Editing an antibody against a Lactobacillus crispatus RelE/StbE toxin

The target is the RelE/StbE family mRNA interferase toxin of a type II toxin-antitoxin system in Lactobacillus crispatus: MKRRELRYEEACKKDLKFLSKVDRTIITDVKAAVDILLDYELLPDEYKDHPLQRLYSGYNDFHVRDPEKGEKPDDKNDVVIYKLQNSGKKLLLVRVGSHLKLFHDQYSSK

The starting antibody Fv, with VH and VL each numbered sequentially, is: VH: QVQLKESGPGLVAPSQSLSITCTVSGFPVTVYAVNWIRQPPGKGLEWLGMILGGRYIEYNSALKSRLSITKDNSKSQVFLKMNSLQTDDTARYYCARGKTPKLSSRRLAYWGQGTLVTVSA VL: DIQMTQTTSSLSASLGDRVTISCRASHDIFDKLNWYQQKPDGTLKLLIYYTSRLASGVPSRFSGSGSGTDYSLTISNLEQEDVATYFCQQGDSSPATFGGGTKLEIK

Predicted starting complex, target first:
């Protein structure tokens, strides 16, 4: 498979800048997972990559972190939302953050 | 079963380059990061860097100008190269893998036995 | 880089004792503190991760605690096999950094 072209949404760039201040290892975790996805069709099952529904139809998310004991997965800054474009030749990173933050506004009709 | 084993030159002259191979089994090097750590005799542990996936590499910034980490996925091997060796590069060199494919918390659960490299004229 | 400090470089204790090894980080590491045991032959093993969680196969006489910048490893009911050097390591930011180690000996 030919390596995909990587692009970032501006919101994702802002997300990454914010997270680098409050969750210092997330950038490394995201880059590592993205590097796999740029060269391969699938992430390892541990990332739980899956298609999204409703307002994010056509997008996927995956988890770059495992929950620590006693932590809720939705509360951690561990979700990357992405989209494949141009028949899979481009990888667009859309957002990165906690499940609660990224999906709260999706279900809000405000 | 996850295993890692280092293989290196033993003795190297100053100003030369070090090459060490980490041969792994029980996991794919395409998915898991392989880390390099060294320990000078009688001293502590120093993380050197790691390689993950296709092309994602991190180096210890203090040593980055002298280090190169590469791999051969088909042979399940990871390579450490260090240039411009000096006597204080004498150390036991280890390769290690985290518990999961993800890099969170950098928990080095699996270690090779280490290989001693002596830098001496 | 986050500096990890183990102020005690060596420690001597008797069989059956309870010992505590301290580790301090230069910055908050958000409980991402791991402990490793190095046997005299150089063999390394993960003992504790995320401050207090035992790695697979580690006896319950090992425990860890702490938060923020201050962490500790406790070994209860000391046994001869516990003769080793113990390293703390932060997993919060790159590069991963280790304390200088604390060598434990049995009198």
């Amino acid at each position: 498979m030919k390596r995909r072209e990587l692009r970032y949404e501006e919101a994702c760039k802002k997300d990454l800048k914010f997270l680098s201040k409050v969750d210092r290892t997330i950038i490394t975790d995201v880059k590592a997972a993205v590097d796999i996805l740029l060269d391969y069709e699938l992430l390892p099952d541990e990332y739980k990559d899956h298609p999204l529904q409703r307002l994010y139809s056509g997008y996927n998310d995956f988890h770059v972190r495992d929950p620590e004991k006693g932590e809720k997965p939705d509360d951690k800054n561990d979700v990357v939302i992405y989209k494949l474009q141009n028949s899979g030749k481009k990888l667009l990173l859309v957002r990165v953050g906690s499940h609660l933050k990224l999906f709260h506004d999706q279900y809000s009709s405000k | 079963q996850v295993q890692l084993k280092e293989s290196g030159p033993g003795l190297v002259a100053p100003s030369q380059s070090l090459s060490i191979t980490c041969t792994v089994s029980g996991f794919p090097v395409t998915v898991y990061a392989v880390n390099w750590i060294r320990q000078p005799p009688g001293k502590g542990l120093e993380w050197l860097g790691m390689i993950l996936g296709g092309r994602y590499i991190e180096y210890n910034s203090a040593l980055k100008s002298r280090l190169s980490i590469t791999k051969d996925n088909s042979k399940s091997q990871v390579f450490l190269k260090m240039n411009s060796l000096q006597t204080d590069d004498t150390a036991r060199y280890y390769c290690a893998r985290g518990k999961t494919p993800k890099l969170s918390s950098r928990r080095l659960a699996y270690w090779g036995q280490g290989t001693l490299v002596t830098v001496s004229a | 880089d986050i500096q990890m400090t183990q102020t005690t470089s060596s420690l001597s204790a008797s069989l059956g004792d309870r010992v505590t090894i301290s580790c301090r980080a230069s910055h908050d590491i958000f409980d991402k503190l791991n402990w490793y045991q190095q046997k005299p032959d150089g063999t390394l093993k993960l003992l504790i991760y995320y401050t207090s969680r035992l790695a697979s196969g580690v006896p319950s006489r090992f425990s860890g605690s702490g938060s923020g910048t201050d962490y500790s490893l406790t070994i209860s009911n000391l046994e001869q096999e516990d003769v080793a050097t113990y390293f703390c390591q932060q997993g919060d930011s790159s590069p991963a950094t280790f304390g200088g180690g604390t060598k434990l000996e049995i009198k």

None of these antibodies has been made or tested, so all structures and binding effects are predictions.

What happens with VH V29->L + VL R53->N? VH V29 has no lasting target contact, while VL R53 rests against target E68 and forms a salt bridge with it.

Prediction: The design ranks better than the start and becomes the reference, the base for further edits. VH L29 also stays off the target, and VL N53 only grazes target E68 and K69. With a salt bridge gone, the contacts do not explain the gain.

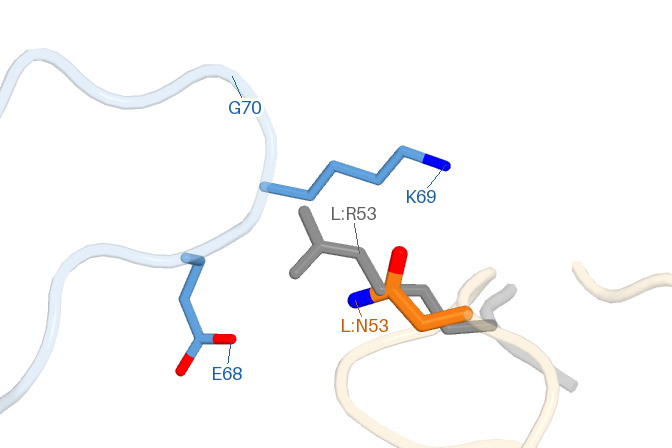
VL R53->N, old side chain in gray and new in orange, with target E68, K69 and G70 in blue. The close-ups each come from a single predicted structure, whose polar contacts are dashed; the discussion ignores those that don't recur across predictions.

How does VH L103->K + VL S93->W fare? VH L103, in CDR-H3, lies against target A32 and hydrogen-bonds to D29 through its backbone. VL S93 hydrogen-bonds to target R24.

Prediction: The modelled interaction gets weaker, so the reference stays. VH K103 pairs with target E68 but sits near the positive R65. VL W93 leans on target R24, which loses its salt bridge to VL D92. Either charge repulsion or the lost contacts could be responsible.

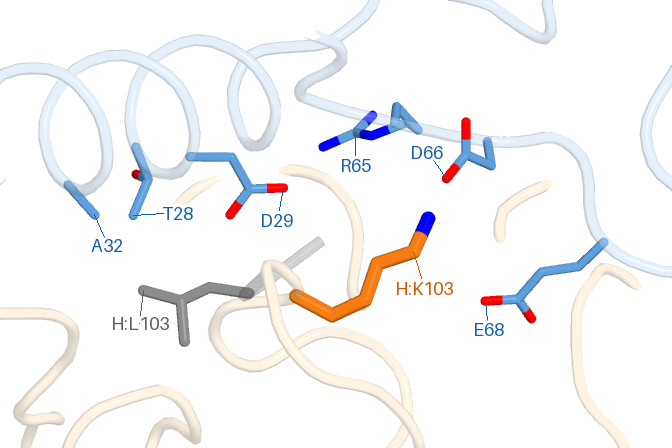
VH L103->K with target D29, A32, R65 and E68.

What do the aromatic rings of VH L52->F + VH P101->Y do? VH L52 touches A32 on a target helix, and VH P101 touches target E46.

Prediction: This trial ranks worse than the reference. VH F52 still meets target A32. VH Y101 contacts target E46 and Y47 and bonds to the E46 backbone, while VH K102 loses its hold on target E46 and D66. The tyrosine may be crowding its neighbor.

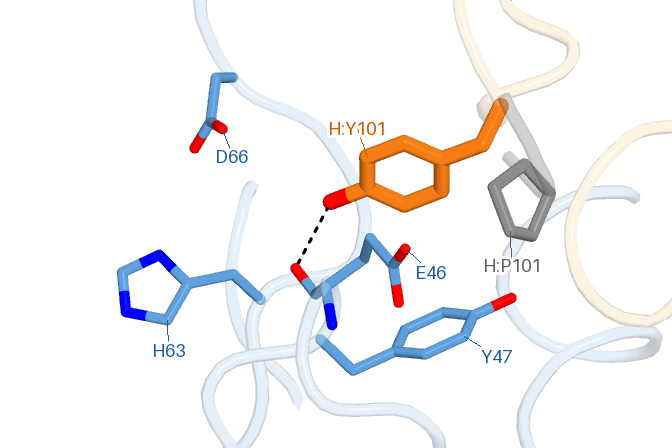
VH P101->Y with target E46, Y47, H63 and D66.

And VH P101->Y alone, replacing only the proline beside target E46?

Prediction: Predicted binding is weaker here too. The tyrosine hydrogen-bonds to the backbone of target E46 and H63, exactly the bonds that VH K102 loses. This suggests that it competes for a site the lysine fills better.

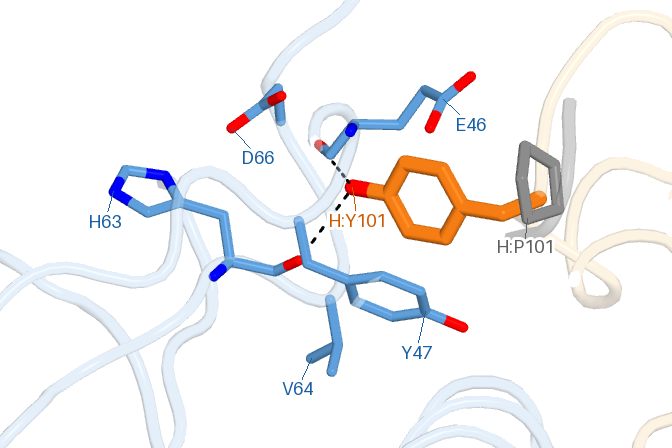
VH P101->Y with target E46, Y47, H63 and V64.

What follows from VH Y56->Q + VH K102->S? VH Y56 rests on target K31. VH K102 lies along target E46, Y47 and V64, bonds to the E46 and H63 backbone, and pairs with D66.

Prediction: The pair is predicted to impair binding. VH Q56 keeps the target K31 contact and adds a bond to its backbone, while VH S102 meets target D29 and R65 instead. Short, neutral serine probably cannot replace lysine's reach and charge, though the lost ring may also matter.

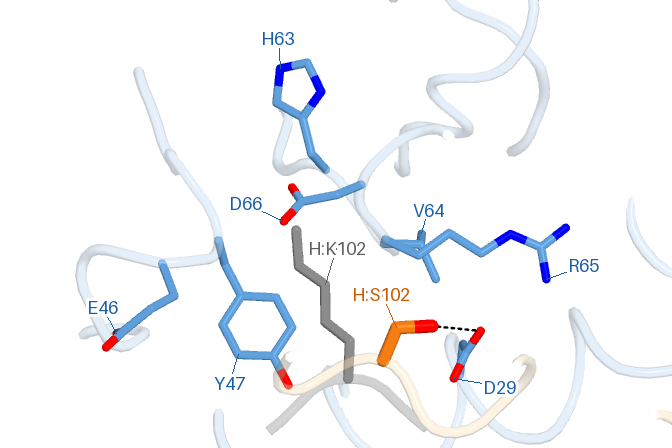
VH K102->S with target D29, E46, H63, R65 and D66.

How about VH Y32->K + VL D92->E? VH Y32 just brushes target E46, and VL D92 has a salt bridge to target R24.

Prediction: The variant is expected to be a weaker binder. VH K32 gains a salt bridge to target E46, but VL E92 leaves target R24 for T25, and VL K32 swaps its bridge to target D23 for a hydrogen bond to T25. The new pairing apparently does not cover those losses.

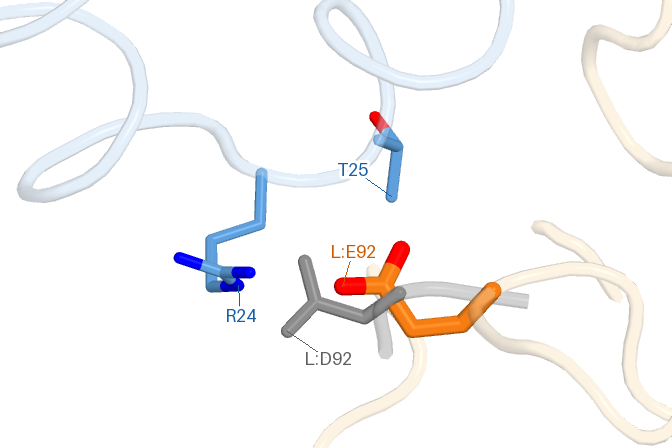
VL D92->E with target R24 and T25.

What does VH S105->L change? This CDR-H3 serine makes no consistent contact with the target.

Prediction: Predicted binding is stronger, and the edit joins the reference. The leucine settles against target R65 and E68, and VH L103 now rests on target D29. Long charged side chains have nonpolar stems, which probably give leucine a surface to cover.

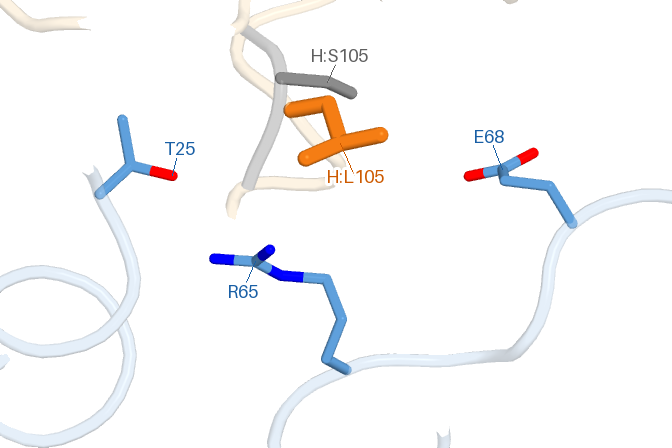
VH S105->L with target T25, R65 and E68.

Where does VH Y56->R + VH R106->N lead? VH Y56 lies across target K31 and D35, with its backbone bonded to D35. VH R106 skims target T25 and T28.

Prediction: The design ranks worse. VH R56 keeps those contacts but puts a positive charge beside target K31, a plausible penalty. VH N106 has no stable partner, VH E58 loses its bond to target T28, and VH L105 slips off target R65.

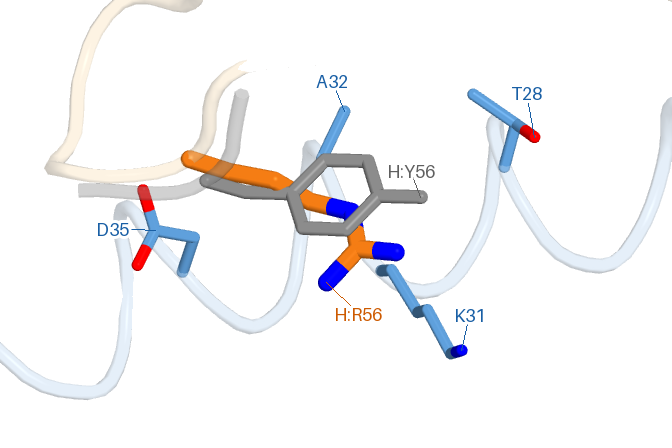
VH Y56->R with target T28, K31, A32 and D35.

What is the effect of VH T30->I + VL N53->A? VH T30 sits against target Y40, and VL N53 lightly touches target E68 and K69.

Prediction: The modelled interaction gets weaker. VH I30 spreads over target I36, Y40 and P44, but VH P101 loses target P44 and VH L103 loses target A32. The larger side chain may unsettle CDR-H3, although the VL edit could contribute.

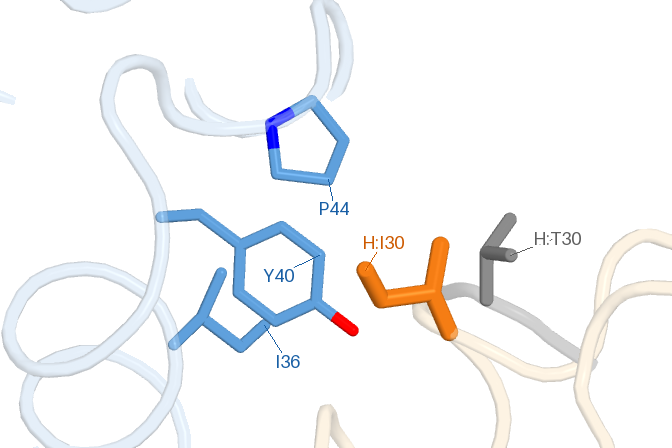
VH T30->I with target I36, Y40 and P44, the old binder overlaid on the new pose.

What about VH T30->I + VH G54->P? The threonine touches target Y40, and the CDR-H2 glycine makes a backbone hydrogen bond to target D35.

Prediction: This trial ranks far worse. VH I30 stays on target Y40, and VH P54 presses against target D35, I36, D39 and Y40, while VH P101, K102 and L105 all shed contacts. Proline is rigid and lacks a backbone NH, so it may distort the fit, but its effect is not isolated.

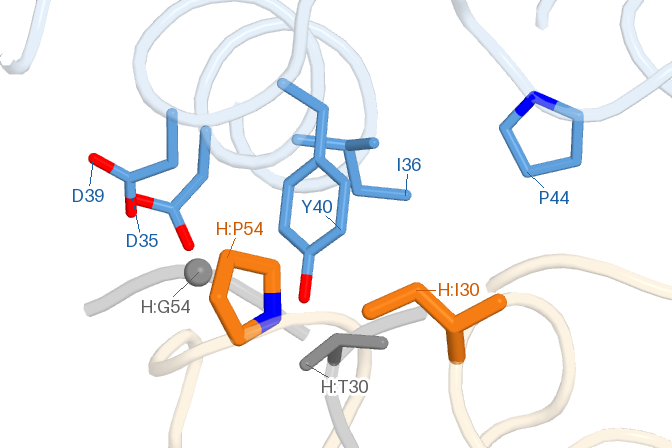
VH T30->I + VH G54->P with target D35, I36, D39, Y40 and P44.

How does VL Y50->F + VL S94->Q compare? VL Y50 rests on target E68 and hydrogen-bonds to E71, while VL S94 hardly reaches target T25.

Prediction: The pair is predicted to improve binding, and both edits are kept. VL F50 gives up the hydrogen bond but lies against both glutamates, and the longer VL Q94 meets target T25 more fully. Closer packing at either site could explain the gain.

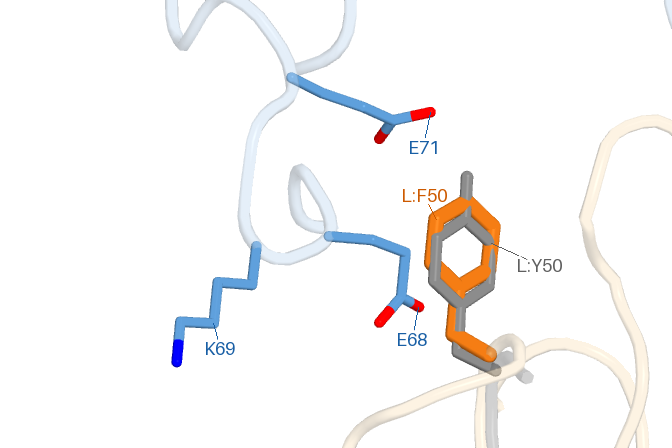
VL Y50->F with target E68, K69 and E71.

What comes of VH L52->G + VH G54->S? VH L52 contacts target A32, and VH G54 now only grazes target D35, I36 and D39.

Prediction: The modelled interaction gets stronger, making this the reference. VH G52 has no firm contact, but VH S54 nestles against target D35, D39 and Y40 and hydrogen-bonds to D39. The VH G53 backbone bonds to target Y40, and VH Y56 takes over target A32, though VH E58 loses its bond to target T28. Together the edits may let CDR-H2 fit the helix more closely.

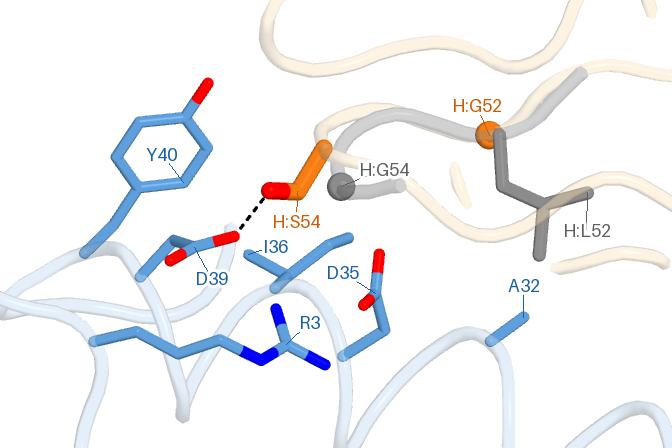
VH L52->G + VH G54->S with target A32, D35, D39 and Y40.

What happens with VH S54->A + VL Y49->N? The serine has the contacts just described, and VL Y49, in the framework, brushes target E68.

Prediction: The ranking is about the same, and the reference stands. VH A54 keeps target D35 and D39 without the hydrogen bond, and VH R55 also leans on target D39. The serine hydroxyl therefore seems dispensable, unless the VL edit compensates.

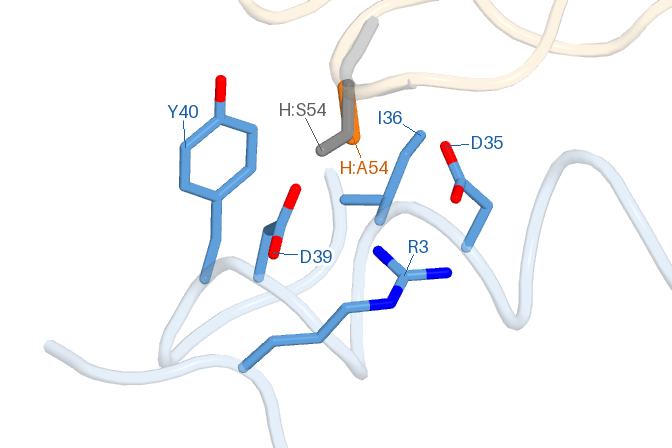
VH S54->A with target D35, D39 and Y40.

What does VL Q94->T do alone? In this reference, the glutamine makes only glancing contact with target T25 and T28.

Prediction: Predicted binding is weaker. Threonine touches the same residues just as lightly, so local contacts offer no explanation. The cost may be indirect: despite some gains elsewhere, VH S54 loses target Y40 and VH L103 loses target T28 and D29.

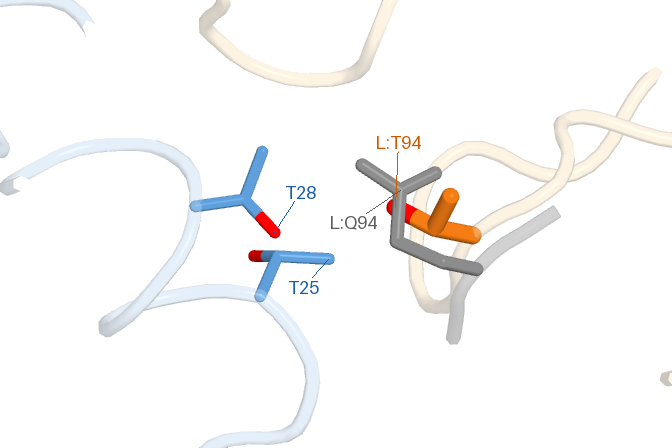
VL Q94->T with target T25 and T28.

How does VH L105->A + VL F50->Y fare? The leucine covers target R65 and E68, and the phenylalanine target E68 and E71.

Prediction: Expected binding is roughly unchanged, and neither edit is kept. VH A105 falls out of contact, while VL Y50 regains its hydrogen bond to target E71. The effects may cancel, or both may be small in this background.

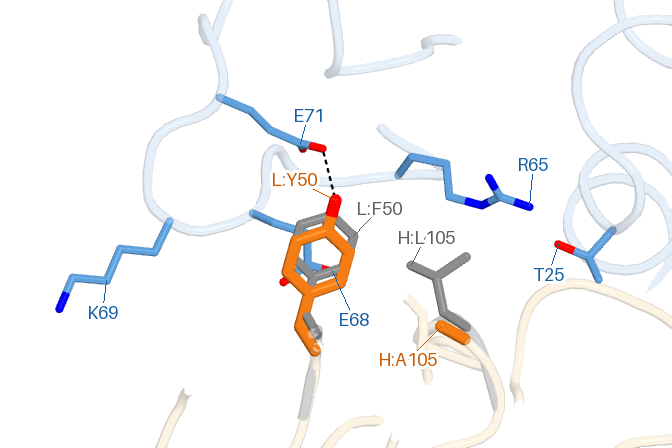
VH L105->A + VL F50->Y with target R65, E68 and E71.

And VL S93->R? This CDR-L3 serine now sits at the fringe of target R24 and T25.

Prediction: The design ranks about level with the reference, which stays. The arginine only skims target T25, probably too little contact for its size or charge to count.

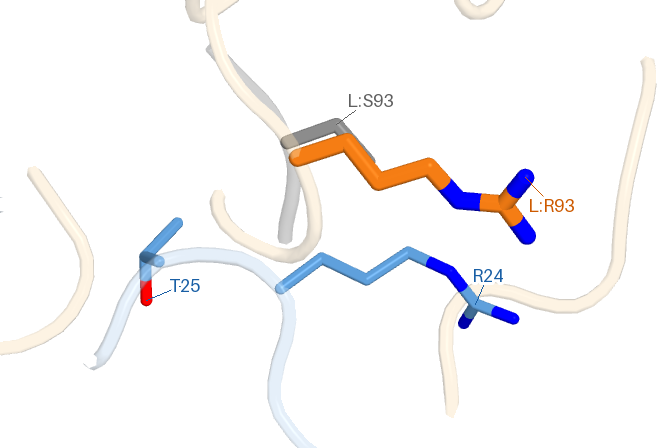
VL S93->R with target R24 and T25.

What results from VH K102->H + VH L105->D? The lysine bonds to the backbone of target E46 and H63, touches Y47 and pairs with D66. The leucine lies on target R65 and E68.

Prediction: This is expected to be a far weaker binder. VH H102 touches target Y47 and V64 and bonds to the V64 backbone, but the lysine's bonds and salt bridge are gone. VH D105 finds no lasting partner. Losing both sets of contacts likely explains the drop, perhaps aggravated by a more negative loop near target D66 and E68.

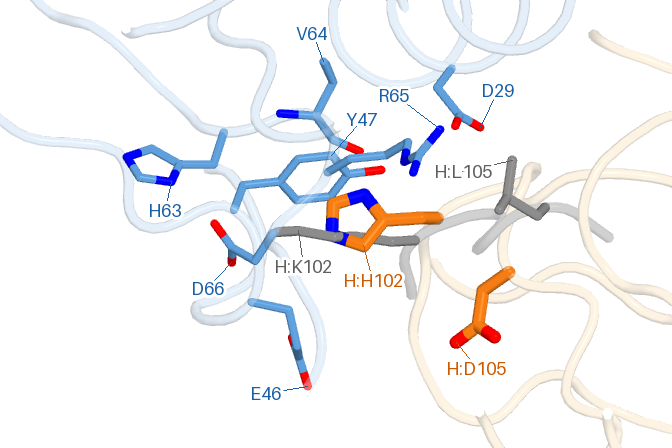
VH K102->H + VH L105->D with target E46, Y47, H63, V64 and D66.

The best design ranks far better than the start and has a confidently predicted interface. It carries VH V29->L + VH L52->G + VH G54->S + VH S105->L + VL Y50->F + VL R53->N + VL S94->Q.

Its sequence is: VH: QVQLKESGPGLVAPSQSLSITCTVSGFPLTVYAVNWIRQPPGKGLEWLGMIGGSRYIEYNSALKSRLSITKDNSKSQVFLKMNSLQTDDTARYYCARGKTPKLSLRRLAYWGQGTLVTVSA VL: DIQMTQTTSSLSASLGDRVTISCRASHDIFDKLNWYQQKPDGTLKLLIYFTSNLASGVPSRFSGSGSGTDYSLTISNLEQEDVATYFCQQGDSQPATFGGGTKLEIK

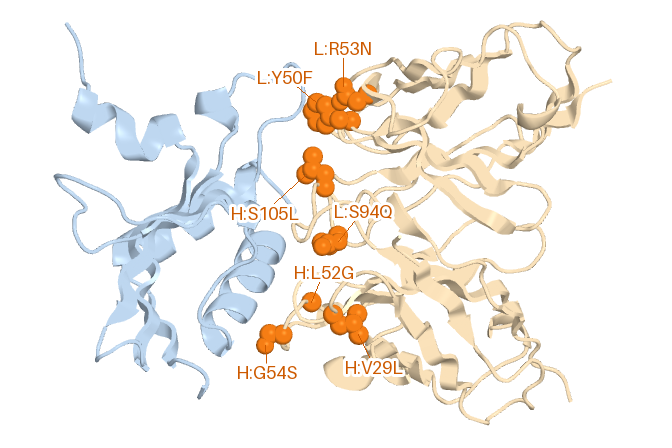
The whole final complex, target in pale blue and binder in pale orange, with side chains that differ from the start as orange spheres.

The predictions favor an interface carried mainly by CDR-H3 and CDR-H2. In CDR-H3, that means a long, positive lysine at VH 102 reaching target E46, H63 and D66, with compact proline at VH 101 and leucine at VH 103. Leucine at VH 105 ranks above serine, although alanine is tolerated alongside VL Y50.

Along the target helix from T28 to D39, the models favor glycine at VH 52 together with a small serine or alanine at VH 54, and an aromatic tyrosine at VH 56. In VL, they favor an aromatic ring at 50, aspartate at 92 and glutamine over threonine at 94.

The clearest thing to avoid is tyrosine at VH 101. Judging from paired edits only, the predictions also disfavor replacing VH K102, positive charge at VH 56 or 103, isoleucine at VH 30, proline at VH 54 and aspartate at VH 105. Against this target, a new contact often fails to help predicted binding when it displaces those CDR-H3 already makes.